# Fitting an antibody Fv to a helical face of a phage tail protein

This site on a Pseudomonas phage tail protein asks a binder to cover small, nonpolar helical side chains while accommodating the acids and lysines around them. All complexes here are computer models, and the binding outcomes are predicted from them, not measured.

Target sequence: MANQARGQRDYLLSVAAIRIAPLQDAADLDEATTAEVALLKKWKQYRVAVNRVPDQPDYPLSITWPVEPS

Starting Fv: VH: QVQLVQSGAEVRKPGASVTVSCKTSGYTFTEDLAVWVRQAPGQGLEWMGVIFPDDGETYFAQKFKGRVTLTRDTSTSTVFMELSSLRSDDTAIYYCAREKLFLFDGTLVSKVDFWGQGTLVTVSS VL: DIVMTQSPLSLPVTPGEAASISCRSSQSVVDLFGNSVLDWYLQKPGQSPQLLIYLASYRYTGVPHRFSGSGSGTEFTLKISRVEAEDVGVYYCMQKRARPTFGQGTKVEIK

In silico complex, binder last:
């Protein structure tokens, strides 16, 4: 239960990192569109929420996984 | 019925500051962006800057950095643009507009779809 | 800054004729996902600008089908298949790929 939950969390963190990296680079270079900046903010919020899944009251028995940004 | 209603015309002397307000209604204020565009008499449109109303983050055209401040009041769904150190060539109509964020073919994009009525700011000695 | 160059700057037309306005960017206006981030606006005399076309080619809600946009990358065209009297005004392209910039405008008027 906890091992599967940690595995799922680590997977979702890796997906978020892949999605954030090019958006962050574009923002850092002042080359992002406003929509790309908005998407970067959503992915960062998602990544924080995923990282904090173990803080949920019924973890690991009942887990609410954050929903990916579109 | 999305609306952006701007404050009234302003007259200022060179060196002063001016604030234009933009009250929004008909949409969730924090979900979309607010853009400011100006137009000098007989001239084209000039993008000035944008504010993210949820966290207050702002971006500006290079020409306006240091003179423009964008703020918002989420409790009244209102955006404010302050232009300082006014010069005569700042005489223009100032527009606020909504930049709507939306999904298009699975990607996040935007469109500037609703505009305020414009506010004439006249700078003269 | 990305420079947007419109042509022509003035376009007198006879009602019922087609009109074509071009817009060229100094750099690509394609975002990280392949979208051409280029809009077209009409400003009728004495009015605020209104959105006609977004993402180079998609008509905004309520815009008549006589308006069409095309192009990608750095070259864009707005066409009006049959100009009507209500189409008089100044047309602007705007890129939103970077800090947004407008073209100079194209004044369409009835001759």
């Amino acid at each position: 239960m906890a091992n599967q939950a940690r595995g799922q969390r680590d997977y979702l963190l890796s997906v978020a990192a892949i999605r954030i990296a090019p958006l962050q680079d574009a923002a850092d270079l002042d080359e992002a569109t406003t929509a790309e900046v908005a998407l970067l903010k959503k992915w960062k919020q998602y990544r924080v929420a995923v990282n904090r899944v173990p803080d949920q009251p019924d973890y690991p028995l009942s887990i609410t996984w954050p929903v990916e940004p579109s | 019925q999305v609306q952006l209603v701007q404050s009234g015309a302003e007259v200022r002397k060179p060196g002063a500051s001016v604030t234009v307000s933009c009250k929004t209604s008909g949409y969730t204020f924090t979900e979309d962006l607010a853009v400011w565009v100006r137009q000098a008499p007989g001239q084209g449109l000039e993008w000035m800057g944008v504010i993210f109303p949820d966290d207050g983050e702002t971006y500006f055209a290079q020409k306006f950095k240091g003179r423009v401040t964008l703020t918002r009041d989420t409790s009244t769904s209102t955006v404010f643009m302050e232009l300082s150190s006014l010069r005569s060539d700042d005489t223009a109509i100032y527009y606020c507009a909504r930049e709507k964020l939306f999904l298009f073919d699975g990607t996040l994009v935007s469109k500037v779809d609703f505009w305020g009525q414009g506010t004439l700011v006249t700078v003269s000695s | 800054d990305i420079v947007m160059t419109q042509s022509p700057l003035s376009l007198p037309v006879t009602p019922g004729e087609a009109a074509s306005i071009s817009c060229r960017s100094s750099q690509s206006v394609v975002d990280l996902f392949g979208n051409s981030v280029l809009d077209w606006y009409l400003q009728k005399p004495g009015q605020s600008p209104q959105l006609l076309i977004y993402l180079a080619s998609y008509r905004y809600t309520g815009v008549p089908h006589r308006f069409s946009g095309s192009g990608s990358g750095t070259e864009f065209t707005l066409k009006i298949s049959r100009v009507e009297a209500e189409d008089v005004g100044v047309y602007y392209c705007m890129q939103k790929r970077a800090r947004p910039t407008f073209g100079q405008g194209t004044k369409v008027e009835i001759k």

Numbering is sequential along each chain. Binder residues are labeled VH or VL, and unlabeled residues are the target's. Each round modifies the reference, the best design so far, which changes only where stated.

## Round 1: VH F52L + D55S + L101F

VH F52 rests against T34, V37, A38 and K41, VH D55 forms a salt bridge with K41, and VH L101 covers A35 and A38. The variant scores far below the reference. It has no reliable pose, so the contacts cannot explain the loss.

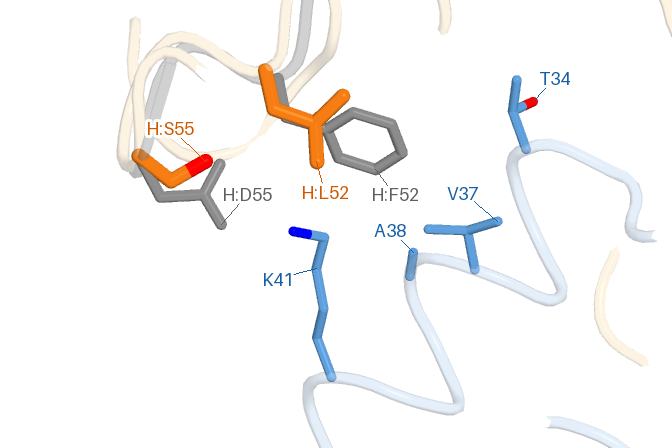
VH F52L + D55S overlaid on the earlier pose, with old side chains gray, new ones orange, and target T34, V37, A38 and K41 blue. Here and below, any dashes link polar atoms that lie close in one sampled model; the text follows the consensus of the predictions, so the two can differ.

## Round 2: VH F52W + VL L32K

The VH ring over V37 and A38 grows, and lysine replaces VL L32, which touches L23 and E36 and hydrogen-bonds to E36 through backbone. Much weaker binding is predicted, with no dependable pose. Crowding or a poorly accommodated charge could be responsible.

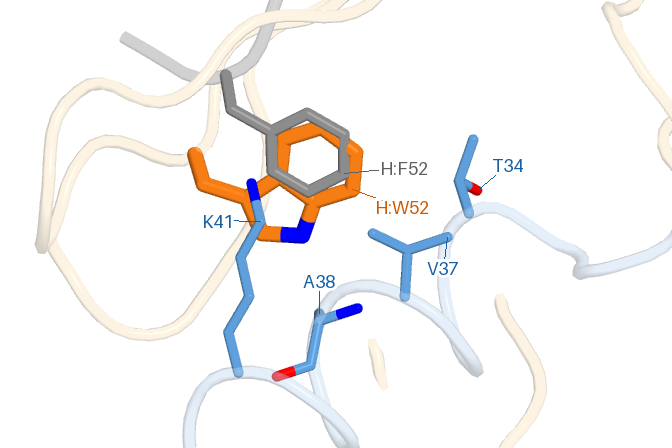
VH F52W beside T34, V37, A38 and K41.

## Round 3: VH F52V + VL F33I

Branched side chains replace two rings: VH F52, spanning T34 to K41, and VL F33, against L23 and L39. The pair is predicted to be very harmful. Placement is uncertain, but the smaller groups may cover the helices poorly.

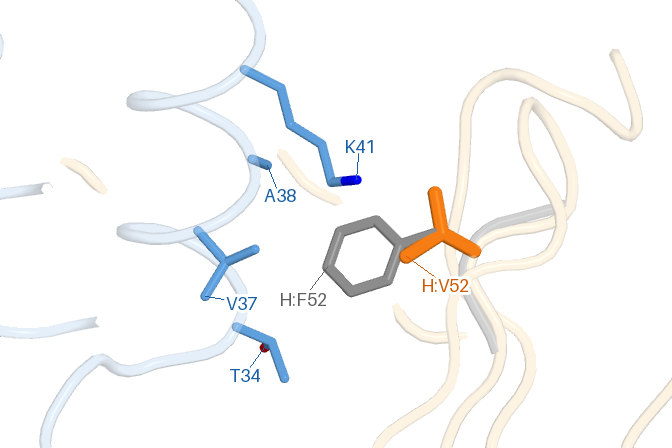
VH F52V overlaid on the earlier pose near T34, V37, A38 and K41.

## Round 4: VH L101M + VL L32V

Both positions stay hydrophobic, the first originally meeting A35 and A38, the second L23 and E36. This is expected to reduce affinity sharply. No trustworthy pose emerges, though the result suggests that shape matters at one or both positions.

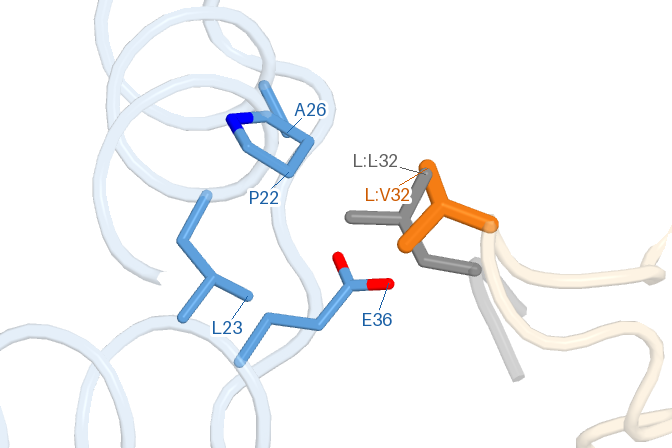
VL L32V with P22, L23, A26 and E36.

## Round 5: VH L103T + VL A98P

VH L103 leans on S70, while VL A98 has no consistent target contact. The variant scores above the reference and replaces it.

VH T103 only grazes S70, VL P98 meets E31 and A32, and VL R97 trades its hydrogen bond to the E31 backbone for contact with T33. Proline may stiffen its loop, and threonine may suit an exposed edge.

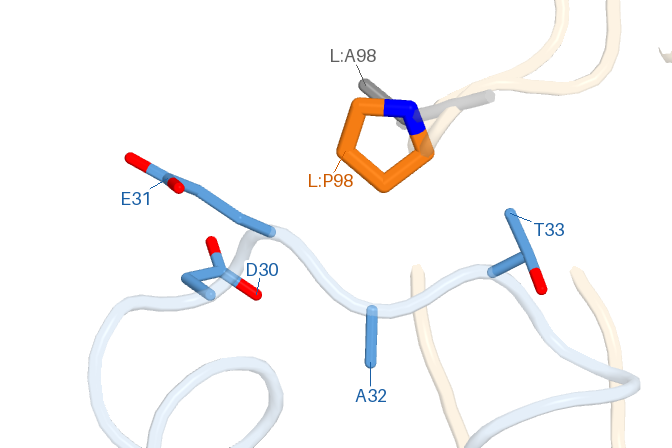
VL A98P alongside D30, E31, A32 and T33.

## Round 6: VH L108E + VL D31L + VL L32I

VH L108 contacts A38, L39 and K42, VL D31 sits near the like-charged E36, and VL L32 touches L23 and E36. The result is far inferior by the score and cannot be placed reliably. Disturbed packing may outweigh any relief of repulsion.

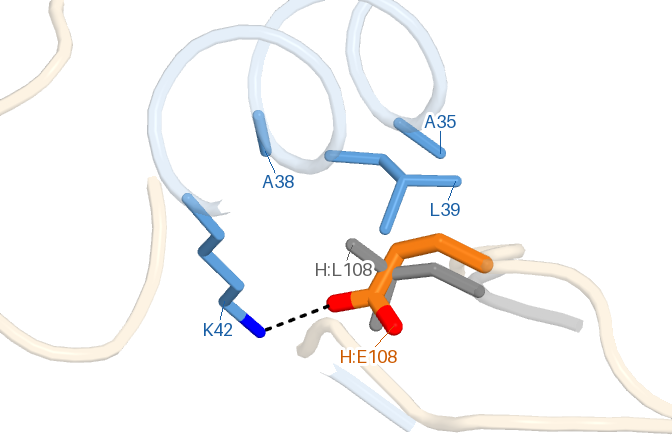
VH L108E near A35, A38, L39 and K42.

## Round 7: VH L101N + G106K + L108I

The two leucines together cover A35, A38, L39 and K42, and the glycine skims S70. A large loss of affinity is predicted.

VH N101 keeps only A35, VH I108 meets A35 and L39, VH K106 finds no steady partner, and VL F33 leaves L23. Reduced nonpolar cover around A38 is a plausible cause.

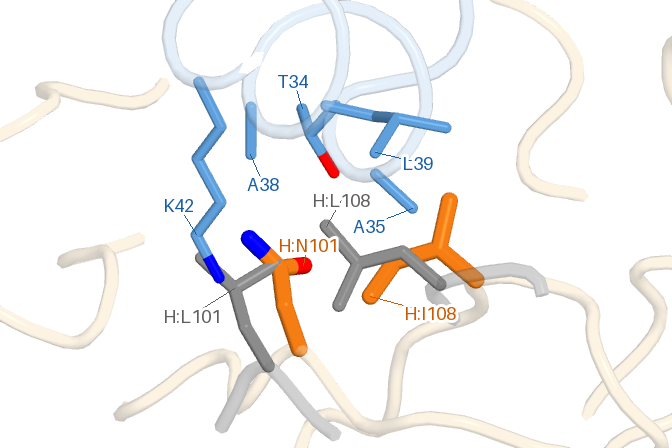
VH L101N + L108I facing A35, A38, L39 and K42.

## Round 8: VH D55S + VL V29L

VH D55 pairs with K41, whereas VL V29 makes no lasting contact. This design is predicted to bind more weakly. Serine replaces the salt bridge with a hydrogen bond, and VL L29 stays off the target. The lost charge is the likelier cause, although it is not isolated.

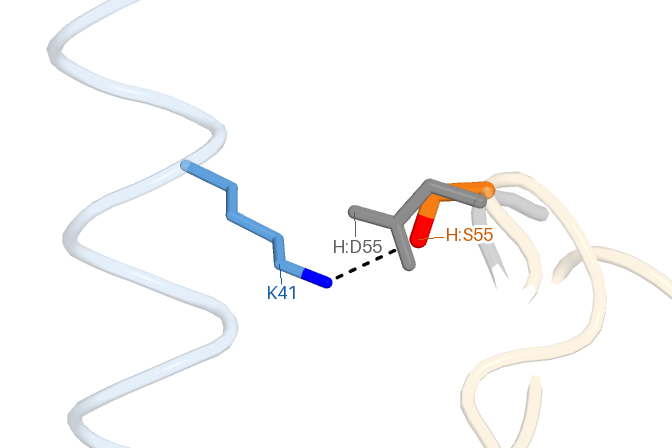
VH D55S next to K41.

## Round 9: VH L101I + L108I

The leucines over A35, A38, L39 and K42 both become isoleucine. The variant scores below the reference. VH I101 retains both alanines, but VH I108 shifts from A38 and K42 to A35 while keeping L39, and VL F33 loses L23. Branching nearer the backbone may fit this surface less well.

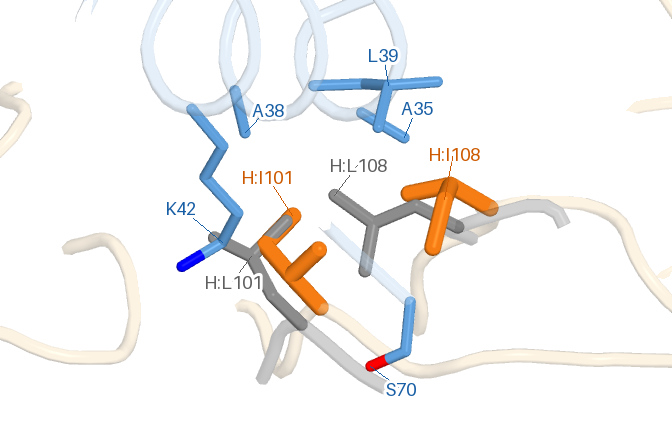
VH L101I + L108I against A35, A38, L39 and K42.

## Round 10: VH E99H + VL L32R

VH E99 hydrogen-bonds to T34, and VL L32 lies against L23 and E36. Replacing them is expected to reduce affinity greatly. Without a credible pose, the contacts offer no explanation.

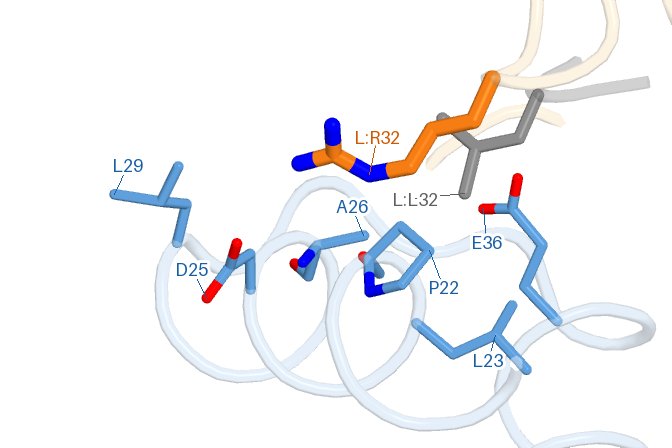
VL L32R among P22, L23, A26 and E36.

## Round 11: VH V50I + VH D55I + VL R99Y

VH V50 brushes T34, while VH D55 and VL R99 form salt bridges with K41 and D30, respectively. The combination scores far lower.

The isoleucines contact T34 and K41, and the tyrosine touches and hydrogen-bonds to D30. These contacts probably cannot repay losing both salt bridges and the packing of VH L33 and VH F52 against T34.

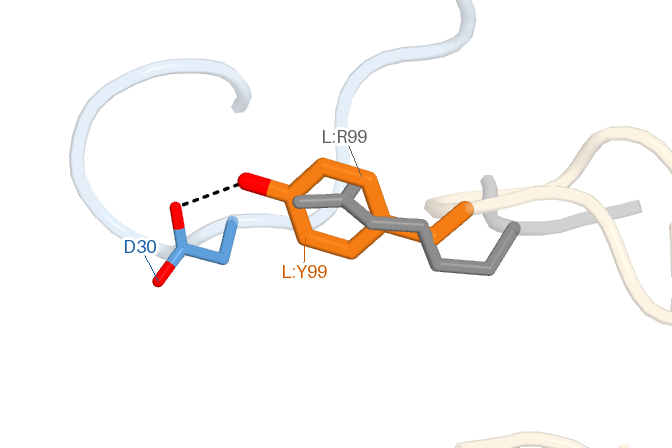
VL R99Y beside D30.

## Round 12: VL L32R + K96H + P98K

The leucine meets L23 and E36, the lysine grazes T33, and the proline rests on E31 and A32. The set is predicted to be strongly harmful.

VL R32 and VL K98 gain salt bridges to E36 and E31, and VL H96 still grazes T33. However, VL R32 misses L23, and VL F33 loses both L23 and L39. Ion pairs appear to be poor compensation for that hydrophobic cover.

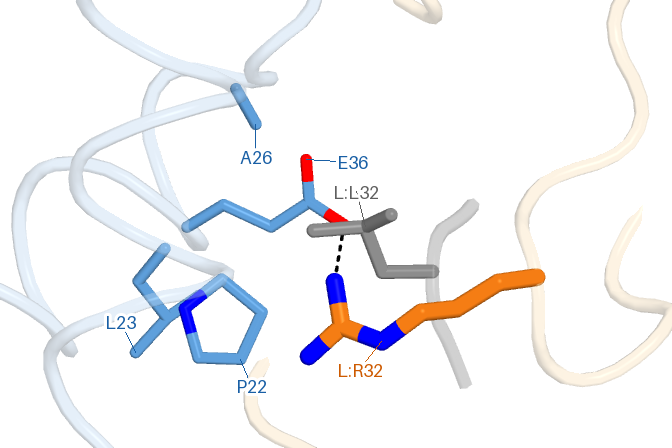
VL L32R facing P22, L23, A26 and E36.

## Round 13: VH E57D + L101V + L108Y

VH E57 pairs with K41, and the leucines cover the helix from A35 to K42. The score is essentially unchanged. Aspartate keeps the salt bridge, valine keeps A35 and A38, and tyrosine reaches A35, L39 and K42. Largely preserved chemistry may explain the tolerance, although VH F52 loses T34.

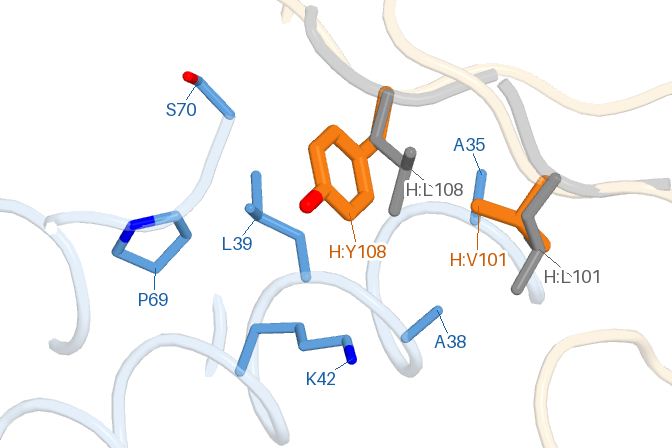
VH L101V + L108Y with A35, A38, L39 and K42.

## Round 14: VL L32E + P98K + R99N

The leucine contacts L23 and E36, the proline E31 and A32, and the arginine D30. The variant is predicted to bind far more weakly. Its pose is unresolved, but another acid near E36 could be repulsive.

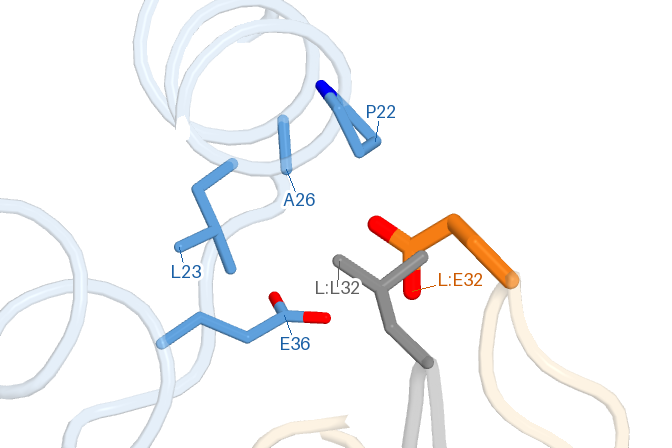
VL L32E near P22, L23, A26 and E36.

## Round 15: VH T103L + L108E + S110T

VH T103 skims S70, VH L108 covers A38, L39 and K42, and VH S110 lightly touches T34 and A35. This design is inferior by the score.

The restored leucine only brushes S70. VH E108 and VH T110 meet A35, and the glutamate pairs with K42, which may not offset its lost packing on A38 and L39.

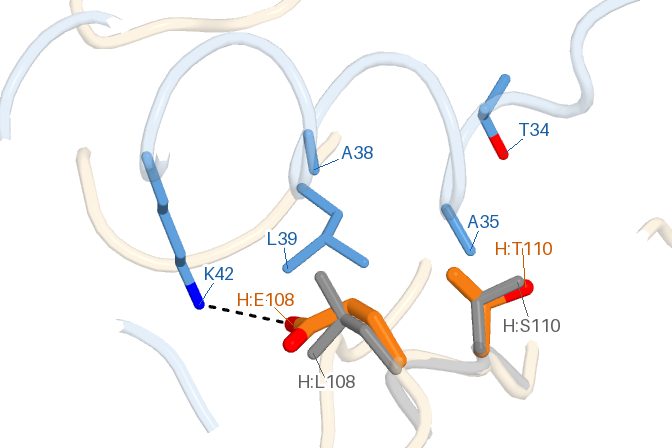
VH L108E + S110T along T34, A35, A38, L39 and K42.

## Round 16: VH K111A + VL P98A

VH K111 has no regular target partner, while VL P98 touches E31 and A32. The substitutions are predicted to be harmless but bring no gain.

Neither alanine engages the target, and VL R97 returns from T33 to the E31 backbone. This hints that VH L103T mattered more in round 5, though VH K111A confounds the comparison.

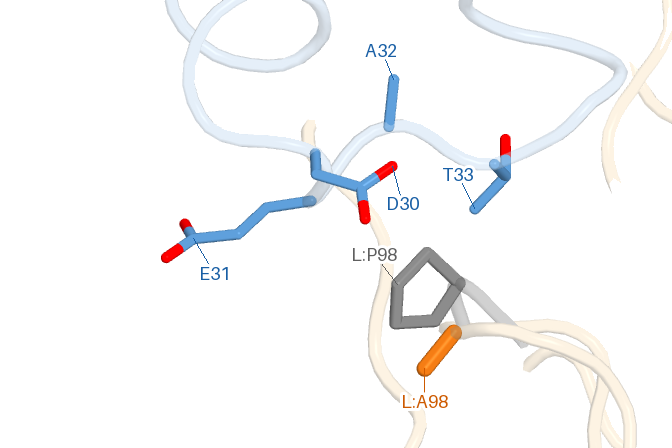
VL P98A beside D30, E31, A32 and T33.

## Round 17: VH D54E + VH L108F + VL R99P

VH D54 lacks a steady contact, VH L108 lies on A38, L39 and K42, and VL R99 pairs with D30. The combination is expected to enhance affinity and becomes the reference.

VH F108 keeps the leucine's partners and adds A35, while VH E54 just reaches Q45. The D30 salt bridge disappears, as does the contact of VL R97 with T33. Broader cover by the ring is a likely contributor, but no substitution is tested alone.

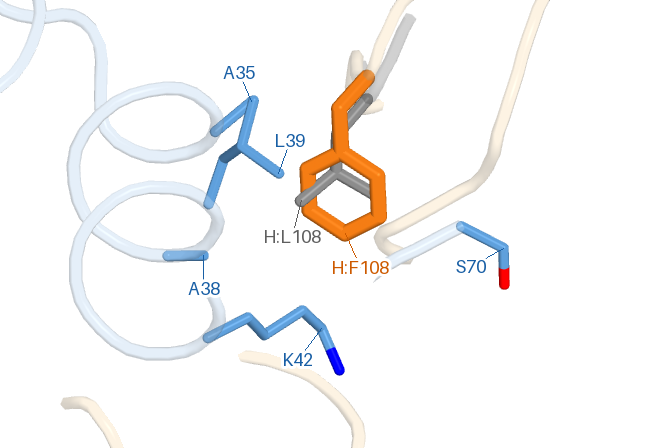
VH L108F over A35, A38, L39 and K42.

## Round 18: VL D31S + F33Y

VL D31 lies near E36, and VL F33 now contacts only L39. The variant scores about level with the reference. Serine removes the like-charge pairing and grazes E36, while tyrosine exchanges L39 for L23 and E36. These effects may be small or may cancel.

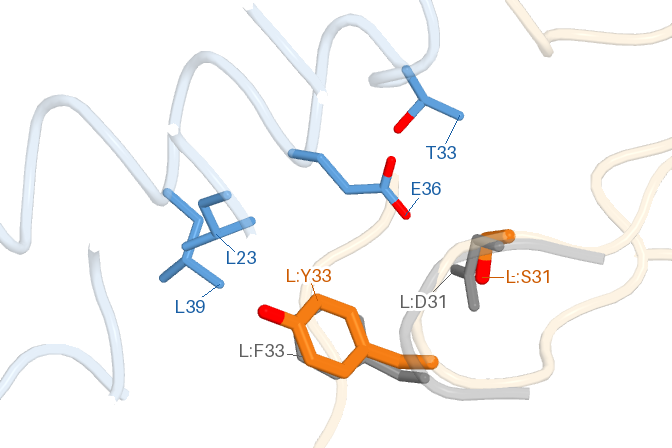
VL D31S + F33Y with L23, T33, E36 and L39.

## The resulting design: VH D54E + L103T + L108F and VL A98P + R99P

The best design comes from round 17, retains the round 5 substitutions, and scores far above the start, with a confidently modeled interface.

Final Fv: VH: QVQLVQSGAEVRKPGASVTVSCKTSGYTFTEDLAVWVRQAPGQGLEWMGVIFPEDGETYFAQKFKGRVTLTRDTSTSTVFMELSSLRSDDTAIYYCAREKLFTFDGTFVSKVDFWGQGTLVTVSS VL: DIVMTQSPLSLPVTPGEAASISCRSSQSVVDLFGNSVLDWYLQKPGQSPQLLIYLASYRYTGVPHRFSGSGSGTEFTLKISRVEAEDVGVYYCMQKRPPPTFGQGTKVEIK

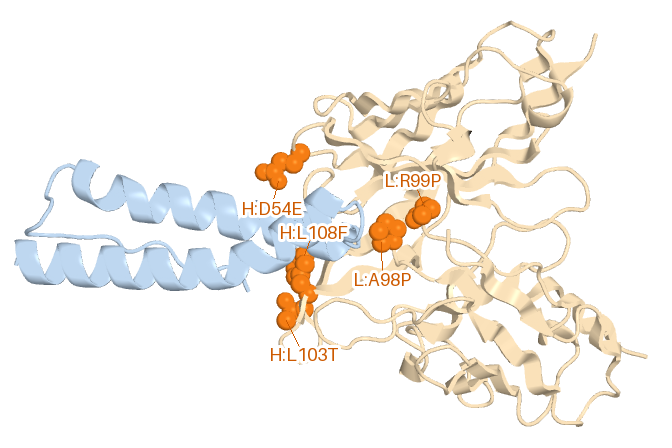
The whole final complex, with the target pale blue, the binder pale orange, and side chains that differ from the start as orange spheres.

## What this target wants

The predictions favor broad nonpolar cover of the helix from T34 to K42: phenylalanine at VH 52 and VH 108, a compact aliphatic residue at VH 101, and VH Y59 against V37. Around that core, they favor acids at VH 55 and VH 57 for K41, and the best design retains the hydrogen bond from VH E99 to T34. Leucine at VL 32 and an aromatic ring at VL 33 serve the patch formed by L23, E36 and L39.

The edges look more permissive. VH T103 hydrogen-bonds to the S70 backbone in the final model, while the proline at VL 98 and the D30 salt bridge appear dispensable.

The predictions argue against trading hydrophobic contact for new ion pairs, removing the charge at VH 55, or placing glutamate or isoleucine at VH 108. Every variant replacing VH F52 or VL L32 scores far lower, so both are best kept, although each of those variants also carries other substitutions.